Mutating a nanobody against a Mucorales YCII-related domain-containing protein

Target sequence: MNALRSIQLLNRYQSRVYSTQGKNLFLVIVHDYKDKDALQRRLNAREKHLERAKQSLHSGVIQSGGPLLDSHEGGKMVGSALVVQASSEAEVHQLIKDDPYIEGKVWEKWEIYPYKLALKADKA

Starting nanobody: QVQLVESGGGLVQPGGSLRLSCAASGSISSFFEVGWYRQAPGEQRESVASMMRSGYTVYADSVKGRFTISRDNAKNTVALQMNSLKPEDTAVYYCHASSLSDSGFDDYWGQGTQVTVSS

Structure prediction before any mutation:
């Protein structure tokens, strides 16, 4: 393994983790494209998205997340909600833009809100 | 119906080793993620090690360098090699697998195997 490759991997990992030093939380609401093929594109990209999400959960970049549904009964996935730890809103934008759901034309637009977790249930 | 059965737990002295094994009744290569959790008395269940279908592995910080997860798709088994065991590793260890559902995950759990690290 040459030293240049090791340095590049370390830099990529730090960039993909998107700094957790600031302890700032953001609530992100993401809306999928609304054309009739959007759900299929989401399903096509879903495994890559969830793999990245799991890595981000372990690094602490994502604190929680899940799909938005258009209903609880037989509901289709129409978006995502994420709680993200980042040093700035700009880093949150970059985290979203790097997601497989952007490349796969699943996520269309998003809203970012400064956030604090004031209450958390003790039981799931 | 998926069943997961753990084996290999027991009593071991600090610094010792154990190898846990988990046998799946179905094909483990079809799961999104397989892995191991543990739960000590009075504690919440915590992830110890996991492996995604791609082979990407994640370890809890407390076990990195001491524990190794592996899987054998032909035998439908997932293993956890535990070296340099410490008393704080004492817990019930659970095999876990997940598959993708319509909008989330389906989770499957074994019944657990006790690991006790004691002088």

The site centred on a helical stretch of the target, where R46, E47, E51, K54, Q55 and H58 surrounded the hydrophobic L50, and extended to M77 in a loop. Both chains are numbered sequentially, so nanobody positions may differ from standard antibody numbering. All structures and binding effects here were computed rather than measured.

Mutant 1. The Y56->N/G104->W/F105->E substitutions greatly reduced predicted affinity. Y56 in CDR2 had rested against target Q55, while in CDR3 the G104 backbone hydrogen-bonded to target R46 and F105 lay on target L50 and K54. The mutant could not be placed reliably. Crowding at 104 or a charge beside the leucine could have been responsible.

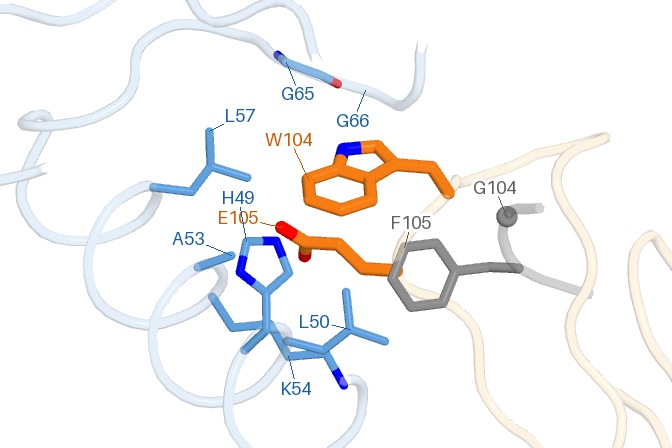
G104->W and F105->E near target L50, A53 and K54, with old side chains gray, new ones orange and target residues blue. These views use one predicted model apiece and draw its polar contacts as dashes; a bond that most other predictions lack is treated as absent in the text.

Mutant 2. With M52->K/V58->L in CDR2, the nanobody was expected to bind far worse. M52 had contacted target E51 and K54, and V58 had met target H58. No dependable complex emerged, though a lysine beside target K54 might have been repelled.

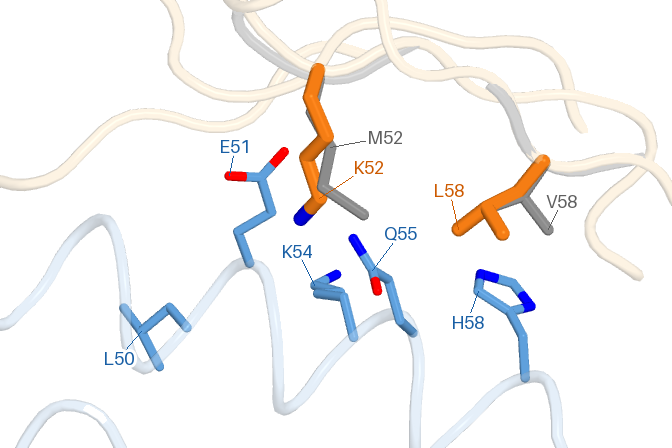
M52->K and V58->L, overlaid on the earlier pose, near target E51, K54 and H58.

Mutant 3. Following L100->I/D102->L/F105->Y in CDR3, predicted binding fell far below the starting design's. L100 had only grazed target R46 and L50, and D102 target R46 and M77. F105 had the firmer contact, so its added hydroxyl was one suspect, but the pose was too uncertain to tell.

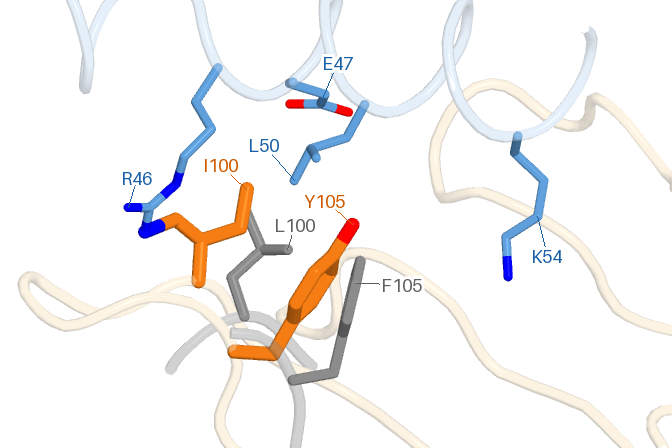
L100->I and F105->Y near target R46, L50 and K54.

Mutant 4. The F32->E/S103->I variant was a much worse binder in the model, with no trustworthy pose. F32 in CDR1 had covered target E47, L50, E51 and K54, and S103 in CDR3 had touched target M77. Replacing the ring with an acid between glutamates plausibly cost packing and added repulsion.

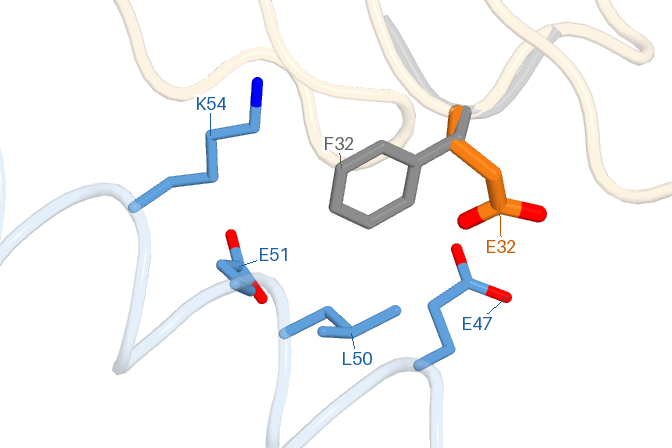
F32->E, overlaid on the earlier pose, near target E47, L50, E51 and K54.

Mutant 5. The S50->Q/D102->M substitutions sharply lowered computed affinity, leaving the pose unresolved. S50 in CDR2 had no persistent target contact and D102 only marginal ones, so the old contacts did not explain the loss.

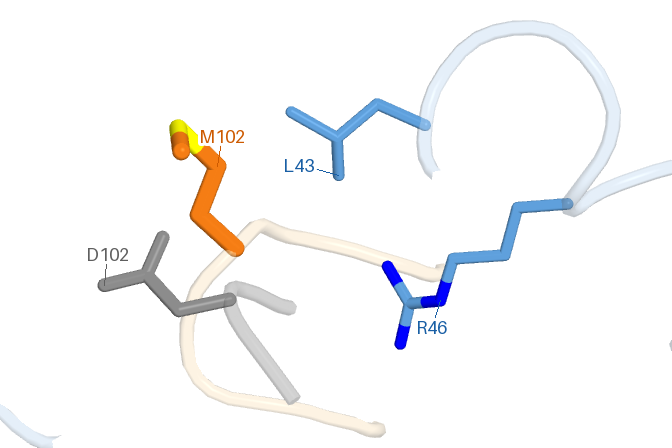
D102->M, overlaid on the earlier pose, near target L43 and R46.

Mutant 6. When M52->E/S54->N/L100->K was made, predicted binding was far weaker, and no reliable placement was found. Binder S54 in CDR2 had hydrogen-bonded to target E51. The mutations replaced that donor, and may also have set like charges together: binder E52 near target E51, and binder K100 near target R46.

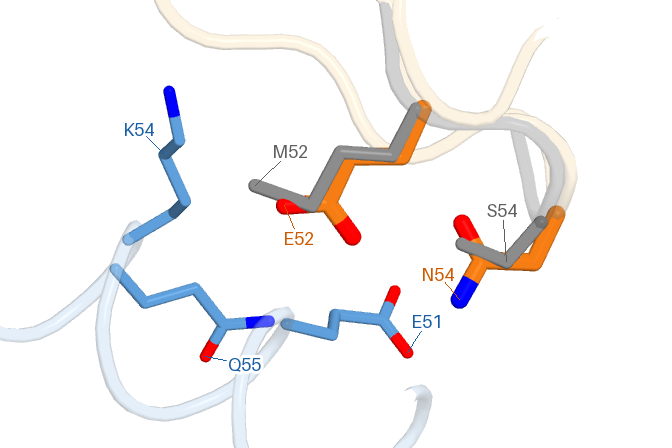
M52->E and S54->N, overlaid on the earlier pose, near target E51, K54 and Q55.

Mutant 7. Following R53->M/V58->P in CDR2, the target was predicted to be bound much less well. Methionine could not keep R53's salt bridge to target E47, and proline may have distorted the backbone facing target H58. Without a credible pose, both explanations remained guesses.

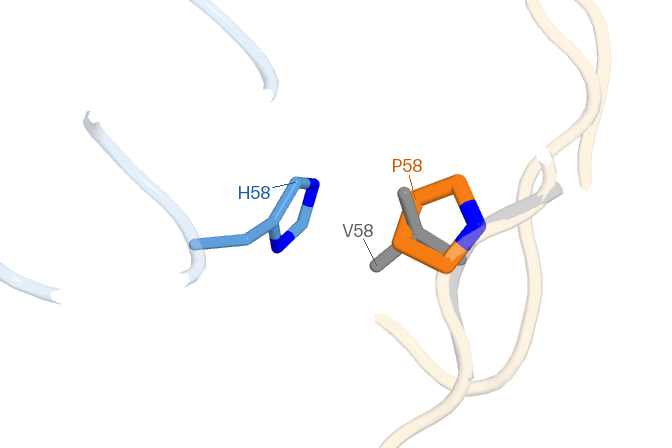
V58->P, overlaid on the earlier pose, near target H58.

Mutant 8. The S54->Y/S103->N variant was modelled as a far poorer binder, of uncertain orientation. The serines had contacted target E51 and M77, respectively. Tyrosine may have been too long to reproduce the short hydrogen bond to the glutamate.

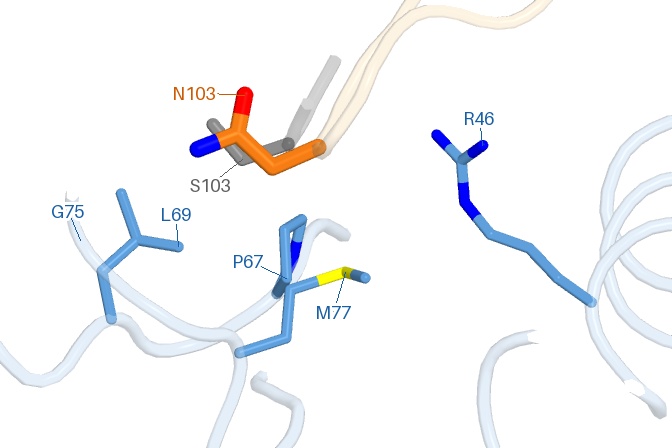
S103->N near target R46, P67, L69 and M77.

Mutant 9. The R53->N/S54->N/G104->Y substitutions cut predicted affinity severely and gave no convincing complex. They altered the partners of target E47, E51 and R46 at once, so the lost charge at 53 could not be separated from the added bulk at 54 and 104.

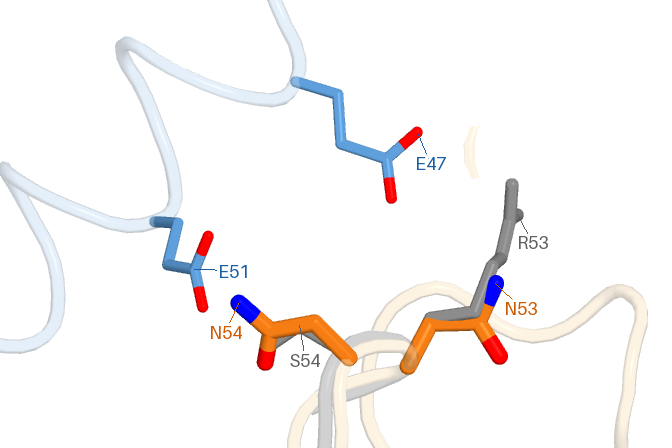
R53->N and S54->N, overlaid on the earlier pose, near target E47 and E51.

Mutant 10. With F32->G/D102->Y, the nanobody was expected to bind far worse, and its position was undetermined. Glycine removed the ring covering target L50 and its neighbours. That seemed a likelier cause than replacing the loosely engaged D102, though the two were not separated.

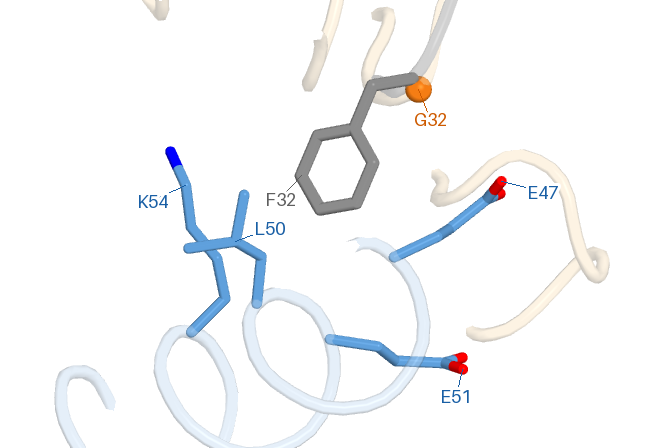
F32->G, overlaid on the earlier pose, near target E47, L50, E51 and K54.

Mutant 11. Following M52->L/R53->W/D102->L, computed binding was far weaker, again without a dependable pose. Leucine put a branched side chain where M52 had met target E51 and K54, and tryptophan offered no charge for target E47. The starting nanobody remained the best design so far.

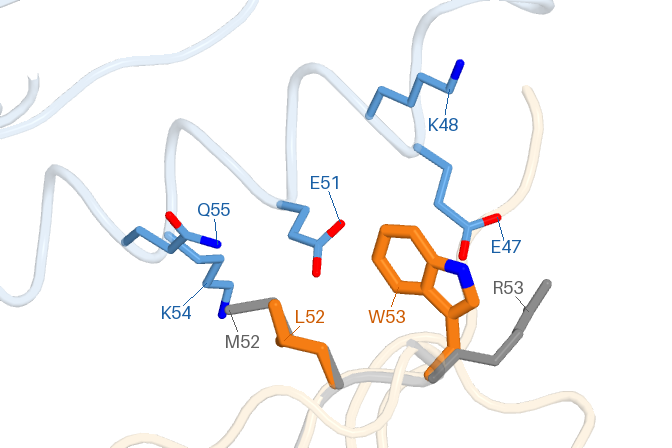
M52->L and R53->W, overlaid on the earlier pose, near target E47, E51 and K54.

Mutant 12. The I28->V/Y56->S variant was a better predicted binder and became the best design so far. Position 28 in CDR1 made no lasting target contact before or after. S56 hydrogen-bonded to target Q55, where tyrosine had simply leaned on it. Binder E33 (CDR1), S47 (framework) and S50 (CDR2) gained hydrogen bonds to target H58, while F32 lost contact with target K54. The smaller residue at 56 may have let the nanobody settle differently on the helix.

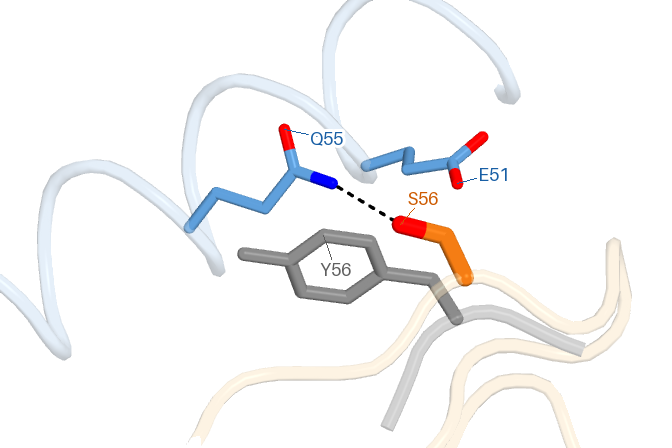
Y56->S near target E51 and Q55.

Mutant 13. The M52->F/D102->Y substitutions enhanced predicted affinity further and were carried forward. F52 retained the contacts with target E51 and K54 and also lay against Q55. Y102 met target M77 and hydrogen-bonded through its backbone to target R46, where aspartate had only brushed them. Binder S56 switched its hydrogen bond from target Q55 to E51, and E33 lost its packing against target K54. Both rings plausibly filled the interface better. D102->Y had also been in mutant 10, so that loss probably owed more to F32->G or the different background.

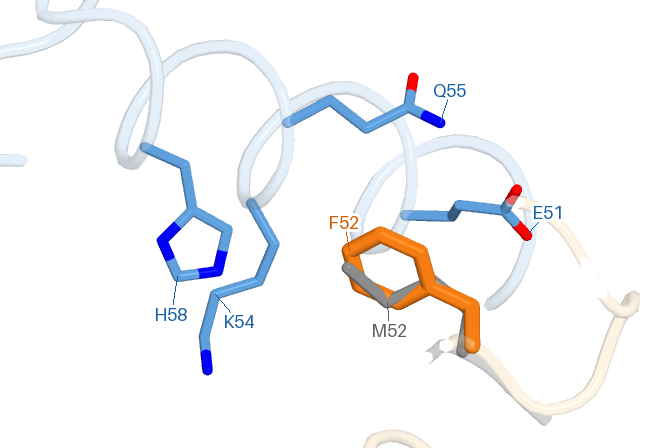
M52->F near target E51, K54, Q55 and H58.

Mutant 14. When F52->M/S56->Y/Y102->D was made, predicted binding dropped far below that of the best design so far. These reversions left only V28 differing from the start. M52 touched the same target residues as F52, and F32 regained target K54. However, Y56 traded the hydrogen bond to target E51 for contact with Q55, and D102 lost its hold on target R46 and M77. This suggested that the earlier gains came from the reverted positions rather than from V28.

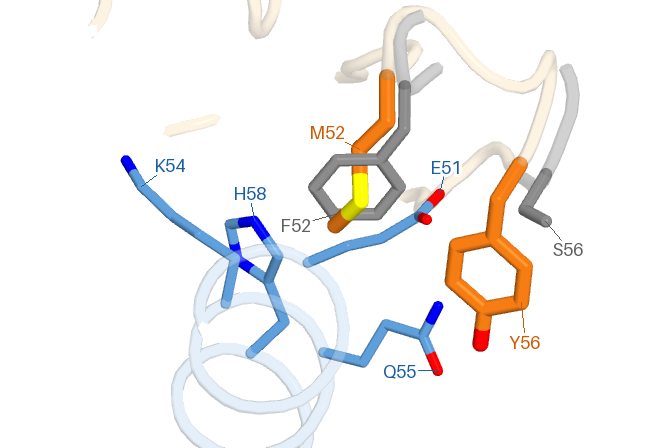
F52->M and S56->Y near target E51, K54, Q55 and H58.

Mutant 15. Following F32->T/R53->W, the target was expected to be bound far worse than by mutant 13, and no reliable pose remained. Threonine offered much less surface to target E47, L50 and E51, while tryptophan gave up the salt bridge to E47. Either could have caused the loss.

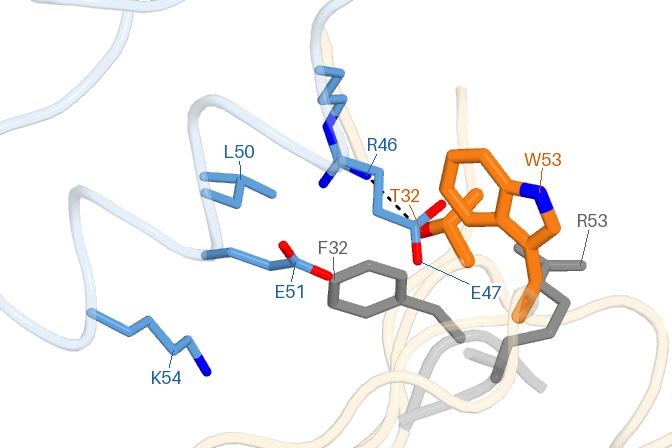
F32->T and R53->W near target E47, L50 and E51.

Mutant 16. The S98->A/S99->R/S103->Y variant, all in CDR3, was a better binder in the model and replaced mutant 13 as the best design so far. S98 had grazed target K54, but neither A98 nor R99 made steady contact. Where S103 had reached only target M77, Y103 nestled against target P67, L69, G75 and M77 and hydrogen-bonded to the G75 backbone. A ring with a polar tip suited this largely nonpolar patch, making Y103 the likeliest contributor, although it was never tested alone.

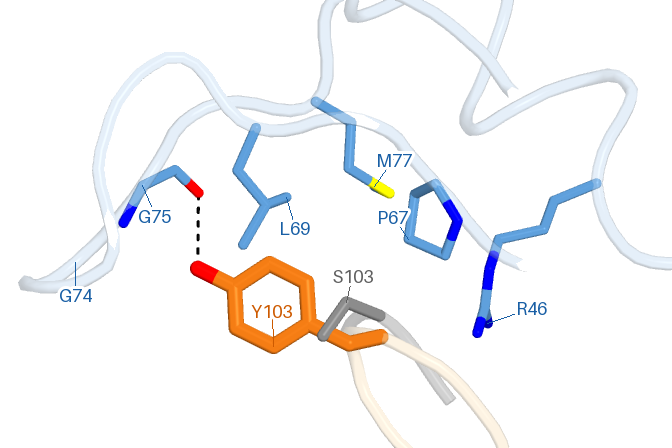
S103->Y near target P67, L69, G75 and M77.

Mutant 17. The S54->L/F105->V substitutions reduced predicted affinity and were not kept. L54 touched target E47 and E51 but could not supply serine's hydrogen bond. V105 scarcely reached target L50 and lost K54, and the backbone bond from binder G104 to target R46 disappeared. New contacts from binder F32, S56 and Y102 to target K54, Q55 and L43, respectively, apparently did not compensate.

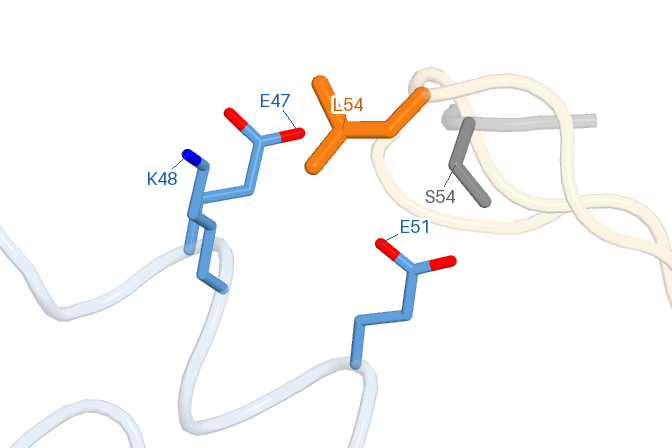
S54->L near target E47, K48 and E51.

Mutant 18. With R53->T/S56->Y, the nanobody was predicted to bind worse than the best design so far. T53 hardly reached target E47, leaving no salt bridge. Y56 again rested on target Q55 instead of hydrogen-bonding to E51, and binder V58 lost its contact with Q55. Both polar losses probably mattered.

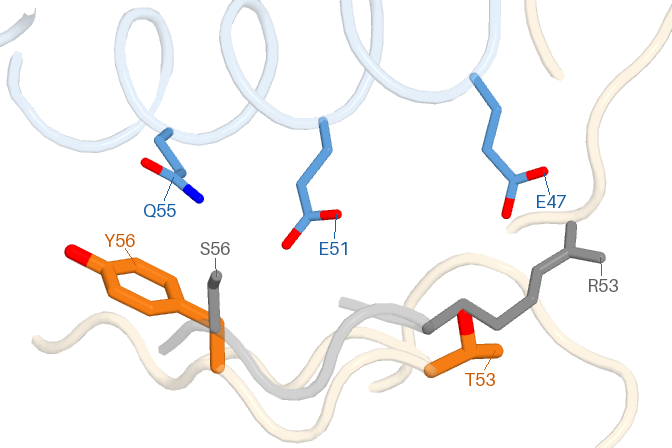
R53->T and S56->Y near target E47, E51 and Q55.

Mutant 16 was the best design overall, carrying I28->V/M52->F/Y56->S/S98->A/S99->R/D102->Y/S103->Y. It was predicted to bind far better than the start, with a confidently modelled interface.

Final nanobody: QVQLVESGGGLVQPGGSLRLSCAASGSVSSFFEVGWYRQAPGEQRESVASMFRSGSTVYADSVKGRFTISRDNAKNTVALQMNSLKPEDTAVYYCHAARLSYYGFDDYWGQGTQVTVSS

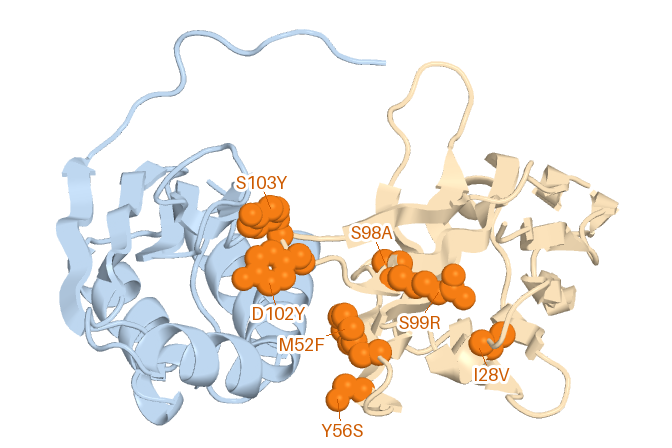
The final complex, with the target pale blue, the binder pale orange and side chains that differ from the start as orange spheres.

Along the target's helix, the predictions favored aromatic binder residues at 32, 52 and 105, covering L50 and the stems of its polar neighbours. They also favored matched charges, with binder R53 against target E47 and binder E33 against target K54. Small hydroxyl side chains suited binder positions 54 and 56, facing target E51, and 47 and 50, facing target H58 alongside V58. In CDR3, the preferred arrangement had the backbones of S101, Y102 and G104 holding target R46, with tyrosines at 102 and 103 covering target M77 and Y103 extending to P67, L69 and G75.

The predictions disfavored mutants that shrank or charged F32 or F105, removed the charge at 53, put a charge at 52, or added bulk at 54, 56 or 104. Every mutant combined several mutations, so these single-position preferences remain inferences.